Engineer: The target is a bacterial thioredoxin, and our nanobody covers the surface beside its active-site cysteines: an exposed tryptophan, a neighbouring loop and part of a helix.

Target: MTAFVTEIENNQFDQQVLQQTKPVIVDFWAPWCGPCKAMAPAFASLAEAYQNQMIFTKCDVDINTTVAERYGIKSIPTLMIFQGGTPINSITGMVSQSVLEEAIQKALAGEASPAPFIVN

Starting nanobody: QLQLVESGGGLVQPGGSLRLSCEASGFNVRRNAMGWYRQAPGKQRELVAYISPEGSTNYADSVKGRFTISRDNAKNTVYLQMNSLRPEDTAIYYCAKLLEVGGRPQPSYWGKGTPVTVSS

The predicted pose of the binder on its target:
Amino acid sequence: MTAFVTEIENNQFDQQVLQQTKPVIVDFWAPWCGPCKAMAPAFASLAEAYQNQMIFTKCDVDINTTVAERYGIKSIPTLMIFQGGTPINSITGMVSQSVLEEAIQKALAGEASPAPFIVN
Amino acid sequence: QLQLVESGGGLVQPGGSLRLSCEASGFNVRRNAMGWYRQAPGKQRELVAYISPEGSTNYADSVKGRFTISRDNAKNTVYLQMNSLRPEDTAIYYCAKLLEVGGRPQPSYWGKGTPVTVSS
């Protein structure tokens, strides 16, 4: 989609997300998911705007099945913000750019909202 | 790695019964919505039955009262009991792991399928 959103490669989730010192937001999605694709432009705009403060990634759940199962992804789109290898917030379902930006700003300000986190 | 392996298909006379099995690996069937779909030649795949993580079941109108979806969590296996089979039930039957999109279950991962032929 854009140069500011990194695609998560299979077997590289730890490296690309968990081991980063900056906050990382992960867009769990699939190519067949209409609402996921509808949200992608807003995600890309925010990735450019916050490129120096946060790492923006997308994780195709059809490819990254072990990761999706690890984090209990039962619905898509799901956005999950990681800091220091730990999920600190998540949003399930399609949301507006302003709702997404608010979540980003809270994460950058150090506010955490425990996300439901299911490990199978 | 995710895997779904269907078995139990074959040739059966009208009025007969078959039990299909879907053994899953890489995730727990009890924590995920699971479904059976079928595809007759020249037709689109259609939902036959699904079971939610909570155990709620749903069936296509064409199979209600004849087919039963169930699971055995200890064997990580989902079943489709098919009774009173009719020639129009002839199809390839597929097991699927489901994800929620917009509040509705959608297939996210498919098995290879098991053929069922109902014929004299």
């Amino acid at each position: 989609m854009t140069a500011f959103v990194t695609e998560i490669e299979n077997n590289q989730f730890d490296q690309q997300v968990l081991q980063q010192t900056k906050p990382v937001i992960v867009d769990f999605w699939a190519p067949w998911c209409g609402p996921c694709k509808a949200m992608a432009p807003a995600f890309a705009s925010l990735a450019e705007a916050y490129q120096n403060q946060m790492i923006f990634t997308k994780c195709d759940v059809d490819i990254n099945t072990t990761v999706a199962e690890r984090y209990g992804i039962k619905s898509i789109p799901t956005l999950m913000i990681f800091q220091g290898g730990t999920p600190i917030n998540s949003i399930t379902g399609m949301v507006s750019q302003s709702v997404l930006e608010e979540a980003i700003q809270k994460a950058l300000a150090g506010e955490a909202s425990p996300a439901p986190f299911i490990v199978n | 790695q995710l895997q779904l392996v269907e078995s139990g298909g074959g040739l059966v006379q009208p009025g007969g019964s078959l039990r299909l099995s879907c053994e899953a690996s890489g995730f727990n069937v009890r924590r995920n919505a699971m479904g059976w779909y079928r595809q007759a030649p020249g037709k689109q795949r259609e939902l036959v039955a699904y079971i939610s993580p909570e155990g709620s079941t749903n069936y296509a109108d064409s199979v209600k009262g004849r087919f039963t979806i169930s699971r055995d969590n200890a064997k990580n296996t989902v079943y489709l009991q098919m009774n009173s089979l009719r020639p129009e039930d002839t199809a390839i039957y597929y097991c699927a792991k489901l994800l929620e999109v917009g509040g509705r279950p959608q297939p996210s991962y498919w098995g290879k399928g098991t053929p069922v032929t109902v014929s004299s």

How do they meet?

Analyst: Structures and outcomes here are all computed, with each swap's effect judged from a modelled interface instead of a measurement. Numbering runs sequentially along each chain, not by an antibody scheme. The binder's CDR3 lies against target W32 and the loop from K74 to I76, while CDR1 reaches target E69 on the helix and the terminal N120.

Engineer: With that as the baseline, what does E100A in CDR3 do?

Analyst: E100 rests against target S75, and its backbone hydrogen-bonds to those of K74 and I76. The swap is predicted to be harmful. Alanine keeps these contacts, so the longer side chain probably contributes something of its own.

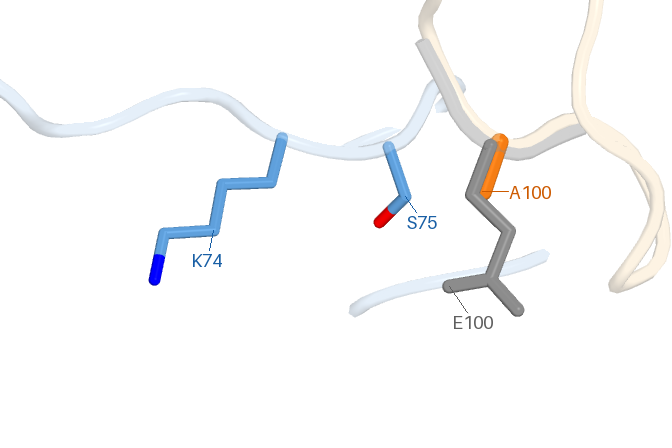
E100A beside target K74 and S75, with the old side chain gray, the new one orange and target residues blue. The close-ups each come from a single predicted structure, whose polar contacts are dashed; the text follows the consensus of the predictions, so the two can differ.

Engineer: And K97Y, also in CDR3?

Analyst: K97 forms a salt bridge with target E69. Predicted binding is far weaker with tyrosine, and the binder cannot be placed reliably. Losing the positive charge near an acidic surface is a plausible cause, as is the ring's bulk.

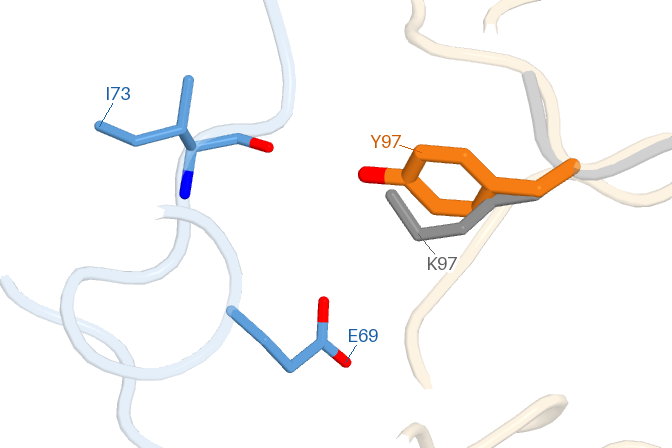
K97Y overlaid on the baseline pose, with target E69 and I73.

Engineer: What about R31Q in CDR1 with L99D in CDR3?

Analyst: R31 touches target N120, and L99 nestles among target W32, K74 and I76. The variant comes out far behind in the prediction, with no dependable pose. I suspect the charge entering a greasy site, though the pair doesn't separate the swaps.

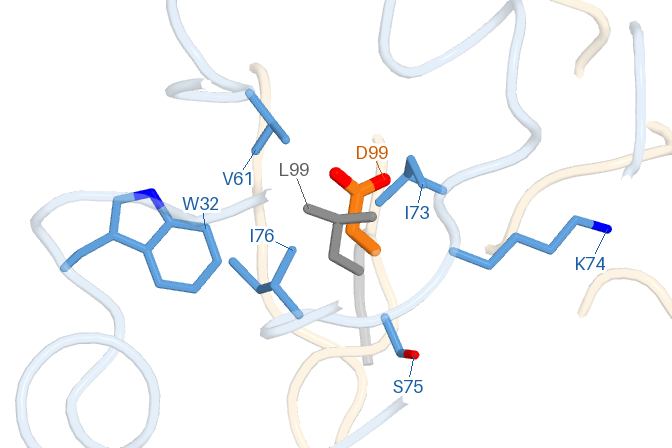
L99D overlaid on the baseline pose, with target W32, V61, I73, K74, S75 and I76.

Engineer: How does S108T fare?

Analyst: S108, late in CDR3, lies against target W32. Predicted affinity falls. Threonine's extra methyl may crowd the tryptophan, but the modelled arrangement is too uncertain to show that.

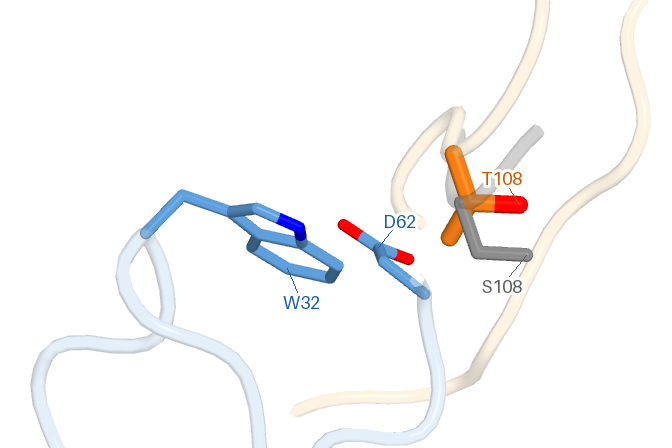
S108T with target W32 and D62.

Engineer: What happens with N32S in CDR1?

Analyst: The binder's N32 only grazes target E69. The swap is predicted to be harmless, without improving anything, so the baseline stays. Serine has no consistent target contact, while binder P53 now meets target K74. There was apparently little to lose here.

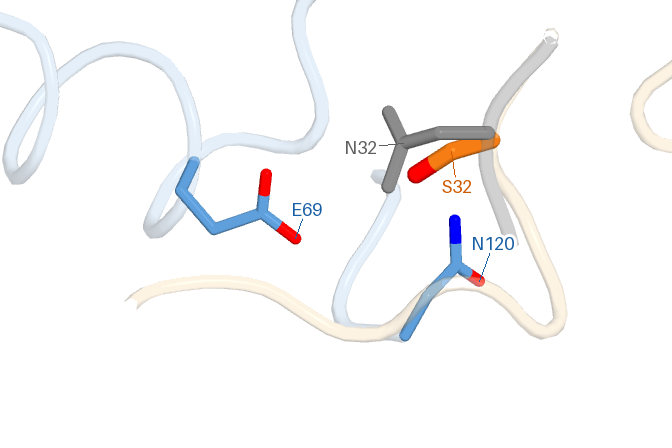
N32S with target E69 and N120.

Engineer: And L99E?

Analyst: This replaces the leucine lying against target W32, K74 and I76. Predicted affinity falls sharply, and no clear binding geometry emerges. A carboxylate there would probably have to shed its water with little in return from the hydrophobic neighbours.

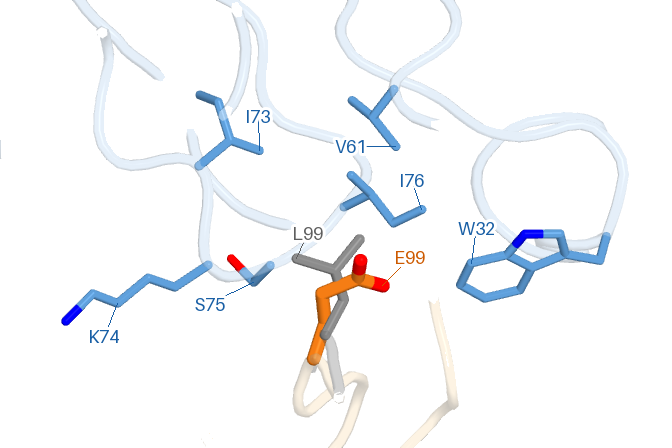
L99E overlaid on the baseline pose, with target W32, V61, I73, K74, S75 and I76.

Engineer: Suppose R31S comes with V101A.

Analyst: R31 meets target N120, while V101 in CDR3 fits against target W32, P35 and I76. This variant is predicted to bind worse, and its placement is uncertain. Alanine may underfill that hydrophobic spot, but either swap could be responsible.

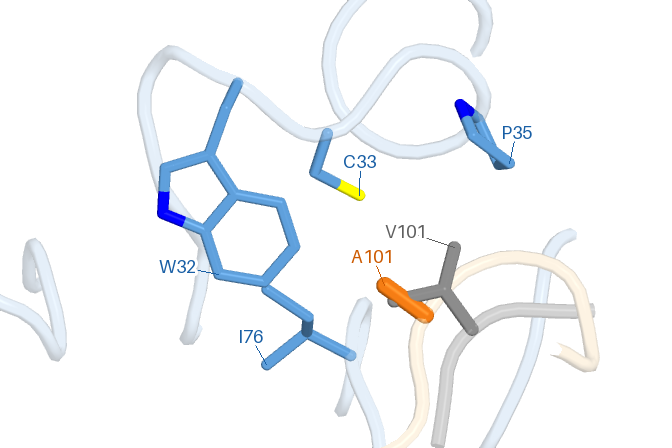
V101A with target W32, C33, P35 and I76.

Engineer: What does V101W do?

Analyst: It puts a large ring where valine touches target W32, P35 and I76. The swap is predicted to be very harmful. There is no trustworthy pose to inspect, but the space is likely too tight for tryptophan.

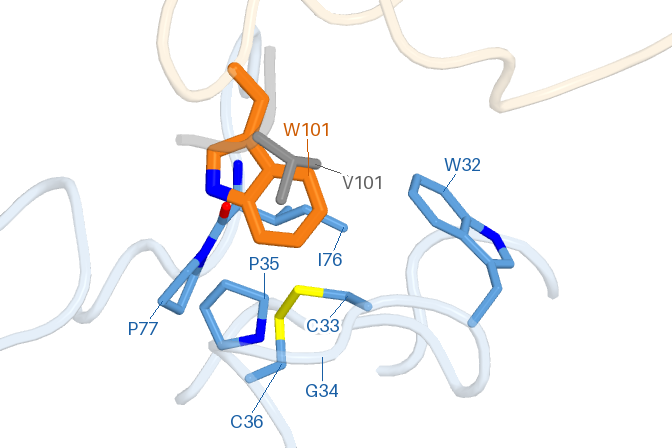
V101W overlaid on the baseline pose, with target W32 through C36, I76 and P77.

Engineer: How about R31Y together with E100F?

Analyst: R31 leans on target N120, and E100 pairs with the backbone of target K74 and I76 while touching S75. Predicted binding is stronger, and this becomes the baseline. Y31 lies against target E69, V119 and N120, hydrogen-bonding to the N120 backbone, and F100 keeps glutamate's contacts.

Binder F27 leaves target E69, but N28 gains a hydrogen bond to it, G26 gains a backbone hydrogen bond to target T65, and P53 meets target K74. A better-seated CDR1 may explain the gain, though neither swap can take sole credit.

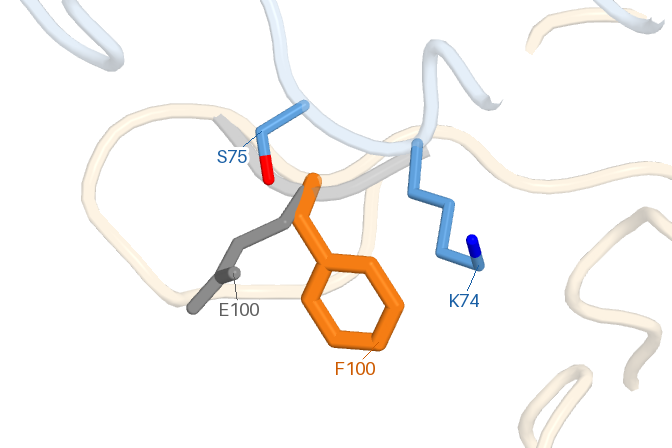
E100F with target K74 and S75.

Engineer: From there, what about P53S in CDR2?

Analyst: P53 presses against target K74. The variant comes out ahead in the prediction, so serine is carried forward. It only brushes K74, and binder F27 now settles on target T65. Removing the rigid proline may let the loops sit more comfortably.

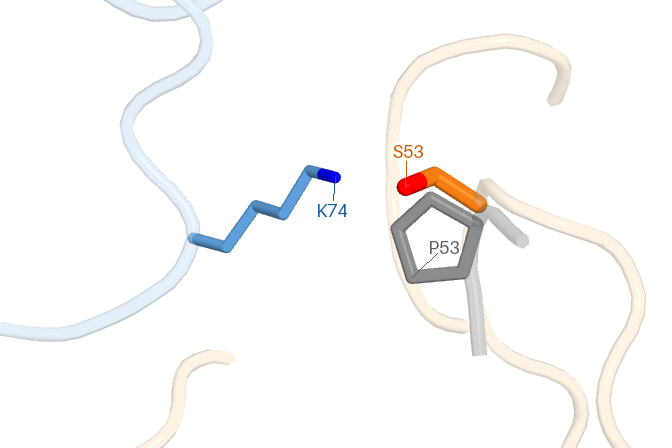
P53S with target K74.

Engineer: And S53Y with E54Y?

Analyst: Both CDR2 residues make only glancing contact with target K74. The pair is predicted to bind much worse, leaving no reliable pose. Two rings may be too bulky here, and removing a negative charge near the lysine could add to the cost.

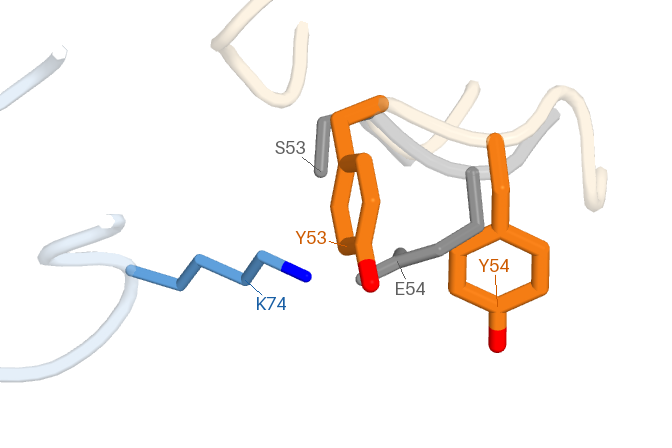
S53Y and E54Y overlaid on the baseline pose, with target K74.

Engineer: What do G26H and Y31E do in CDR1?

Analyst: The G26 backbone hydrogen-bonds to target T65, and Y31 rests on target E69 and N120. Predicted affinity falls steeply. H26 finds no stable partner, and E31 sits near the like-charged E69, despite a backbone hydrogen bond to target K74. Binder N28 loses its hydrogen bonds to E69, and F27 shifts from T65 to E69. Repulsion is a likely contributor, though the swaps aren't separated.

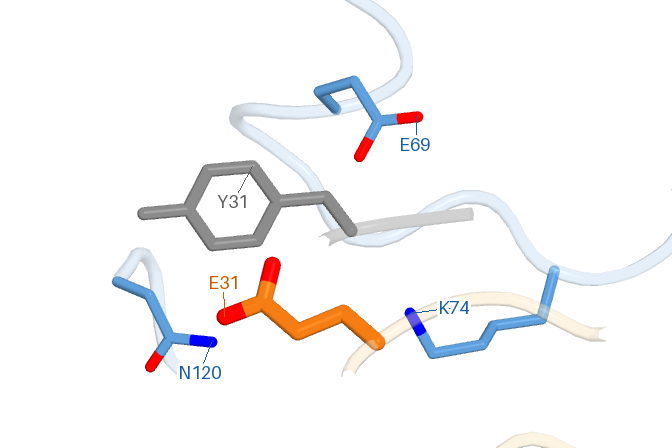
Y31E with target E69, K74 and N120.

Engineer: Back in CDR3, how does L99T fare?

Analyst: In this baseline, L99 contacts target W32 and K74. Predicted binding is much weaker, and the binder's position is unresolved. Threonine is uncharged, which suggests that the site needs leucine's reach and hydrophobic surface as well as its neutrality.

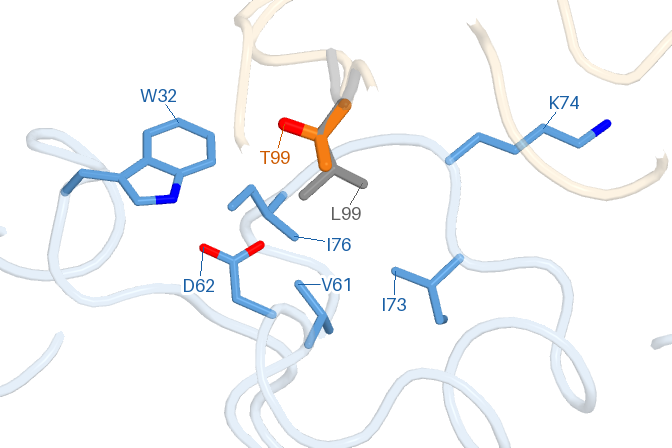
L99T overlaid on the baseline pose, with target W32, V61, D62, I73, K74 and I76.

Engineer: What about F27M with Y31D?

Analyst: In CDR1, F27 sits on target T65, and Y31 on target E69 and N120. The variant comes out far behind in the prediction. M27 merely skims E69, while D31 brings its negative charge close to it and makes a backbone hydrogen bond to target K74. Hydrogen bonds from binder G26 to T65 and N28 to E69 disappear. Both repulsion and the missing rings could matter.

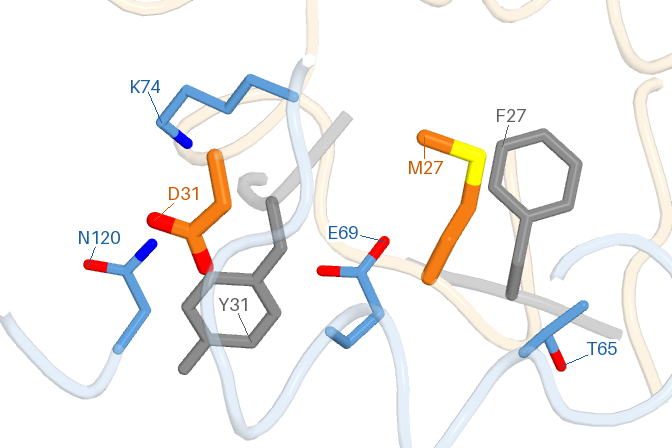
F27M and Y31D with target T65, E69, K74 and N120.

Engineer: And Y31N alone?

Analyst: This removes the ring from target E69 and N120, and is predicted to be harmful. N31 hydrogen-bonds to E69 and makes a backbone hydrogen bond to target K74, but binder G26 and F27 lose hold of target T65. The new polar bonds apparently don't make up for tyrosine's packing.

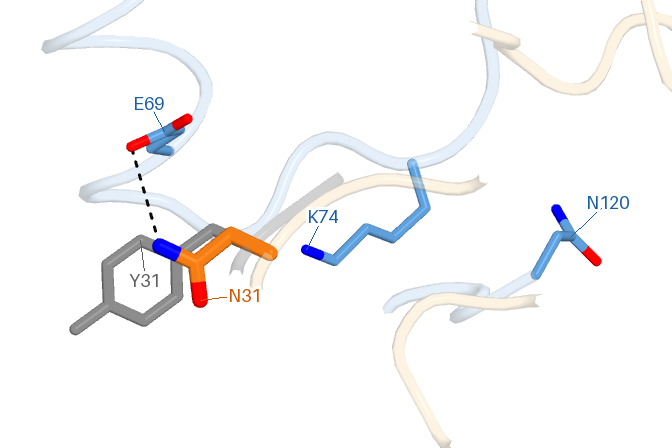
Y31N with target E69, K74 and N120.

Engineer: What does L99D do by itself?

Analyst: It takes the leucine away from target W32 and K74. The variant is predicted to bind far worse, with no credible pose. Aspartate thus behaves like glutamate and threonine, supporting the idea that this site needs a hydrophobic side chain.

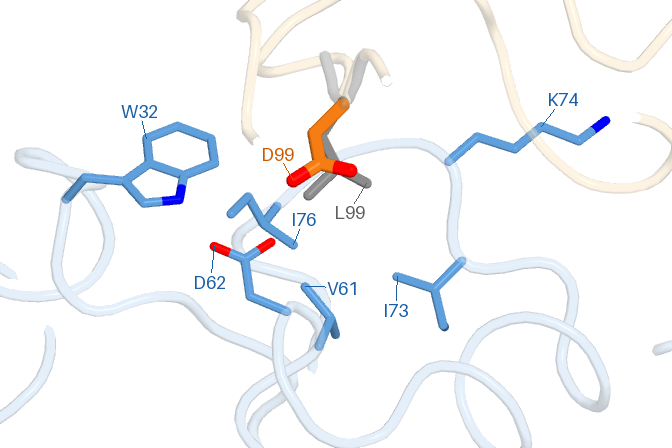
L99D overlaid on the baseline pose, with target W32, V61, D62, I73, K74 and I76.

Engineer: How about F27Q?

Analyst: F27 lies against target T65. Predicted affinity falls a long way. Glutamine still touches T65, and binder L99 gains contact with target I76, but the hydrogen bonds from binder G26 to T65 and binder N32 to target E69 are lost. The ring may hold CDR1 in shape for its neighbours.

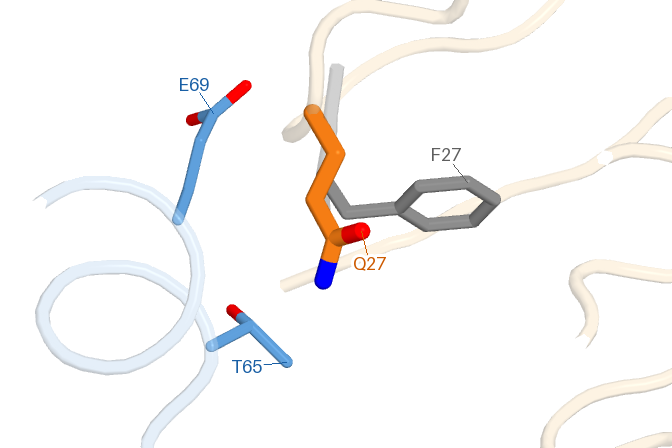
F27Q with target T65 and E69.

Engineer: And F100W in CDR3?

Analyst: F100 touches target S75 and pairs with the backbone of K74 and I76. The swap is predicted to be helpful and joins the baseline. Tryptophan has the same partners, so the contacts don't explain the gain, although its broader ring may cover the loop more fully.

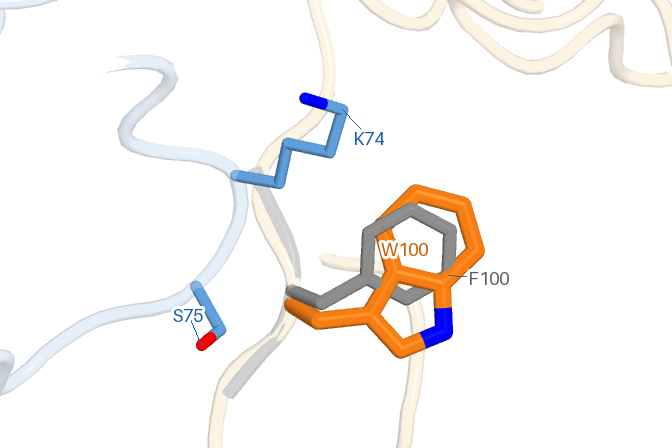
F100W with target K74 and S75.

Engineer: What does S53P do in this setting?

Analyst: S53 in CDR2 scarcely reaches target K74. Predicted binding is far weaker, so serine stays. Proline restores the closer contact with K74, yet trails serine in both comparisons, perhaps because its rigidity imposes a poorer fit.

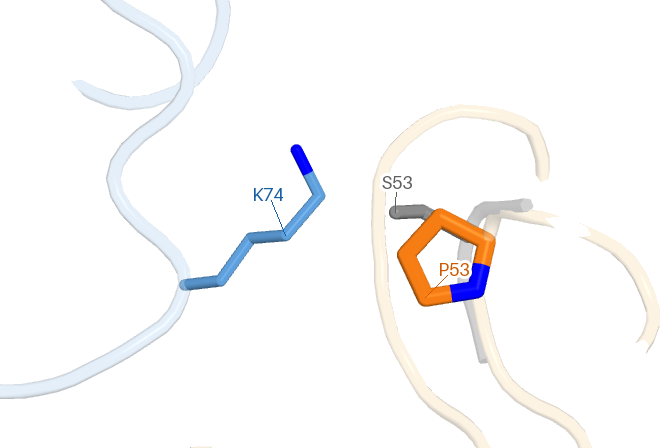
S53P with target K74.

Engineer: Which design is best overall?

Analyst: The one carrying R31Y, P53S and E100W relative to the start. It is predicted to bind far better than the starting nanobody, and its interface is modelled with confidence.

Its sequence: QLQLVESGGGLVQPGGSLRLSCEASGFNVRYNAMGWYRQAPGKQRELVAYISSEGSTNYADSVKGRFTISRDNAKNTVYLQMNSLRPEDTAIYYCAKLLWVGGRPQPSYWGKGTPVTVSS

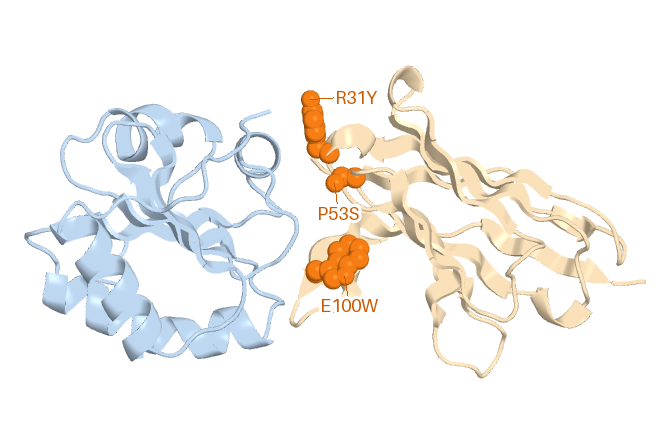
The whole final complex, with the target pale blue, the binder pale orange and side chains that differ from the start as orange spheres.

Engineer: So what does this target want from a binder?

Analyst: The predictions favor a closely fitted hydrophobic CDR3. That means leucine at 99 against target W32, K74 and I76, and a compact valine at 101 against target W32, C33, P35 and I76, with binder Q106 and a small S108 also meeting W32. Position 100 pairs its backbone with the target loop and does best with tryptophan.

Along the helix, they favor aromatic residues at binder 27 and 31, with hydrogen bonds from G26 to target T65 and from N28 and N32 to target E69. Serine is preferred at binder 53. Charges are complementary in the final model, where binder E54 pairs with target K74, and binder K97 with target D62 instead of its initial partner, E69.

The predictions argue against polar or acidic residues at binder 99, a large ring at 97 or 101, glutamine at 27, threonine at 108 and proline at 53. Acids at 31 and tyrosines at 53 and 54 also look unfavorable, though that evidence comes only from paired swaps.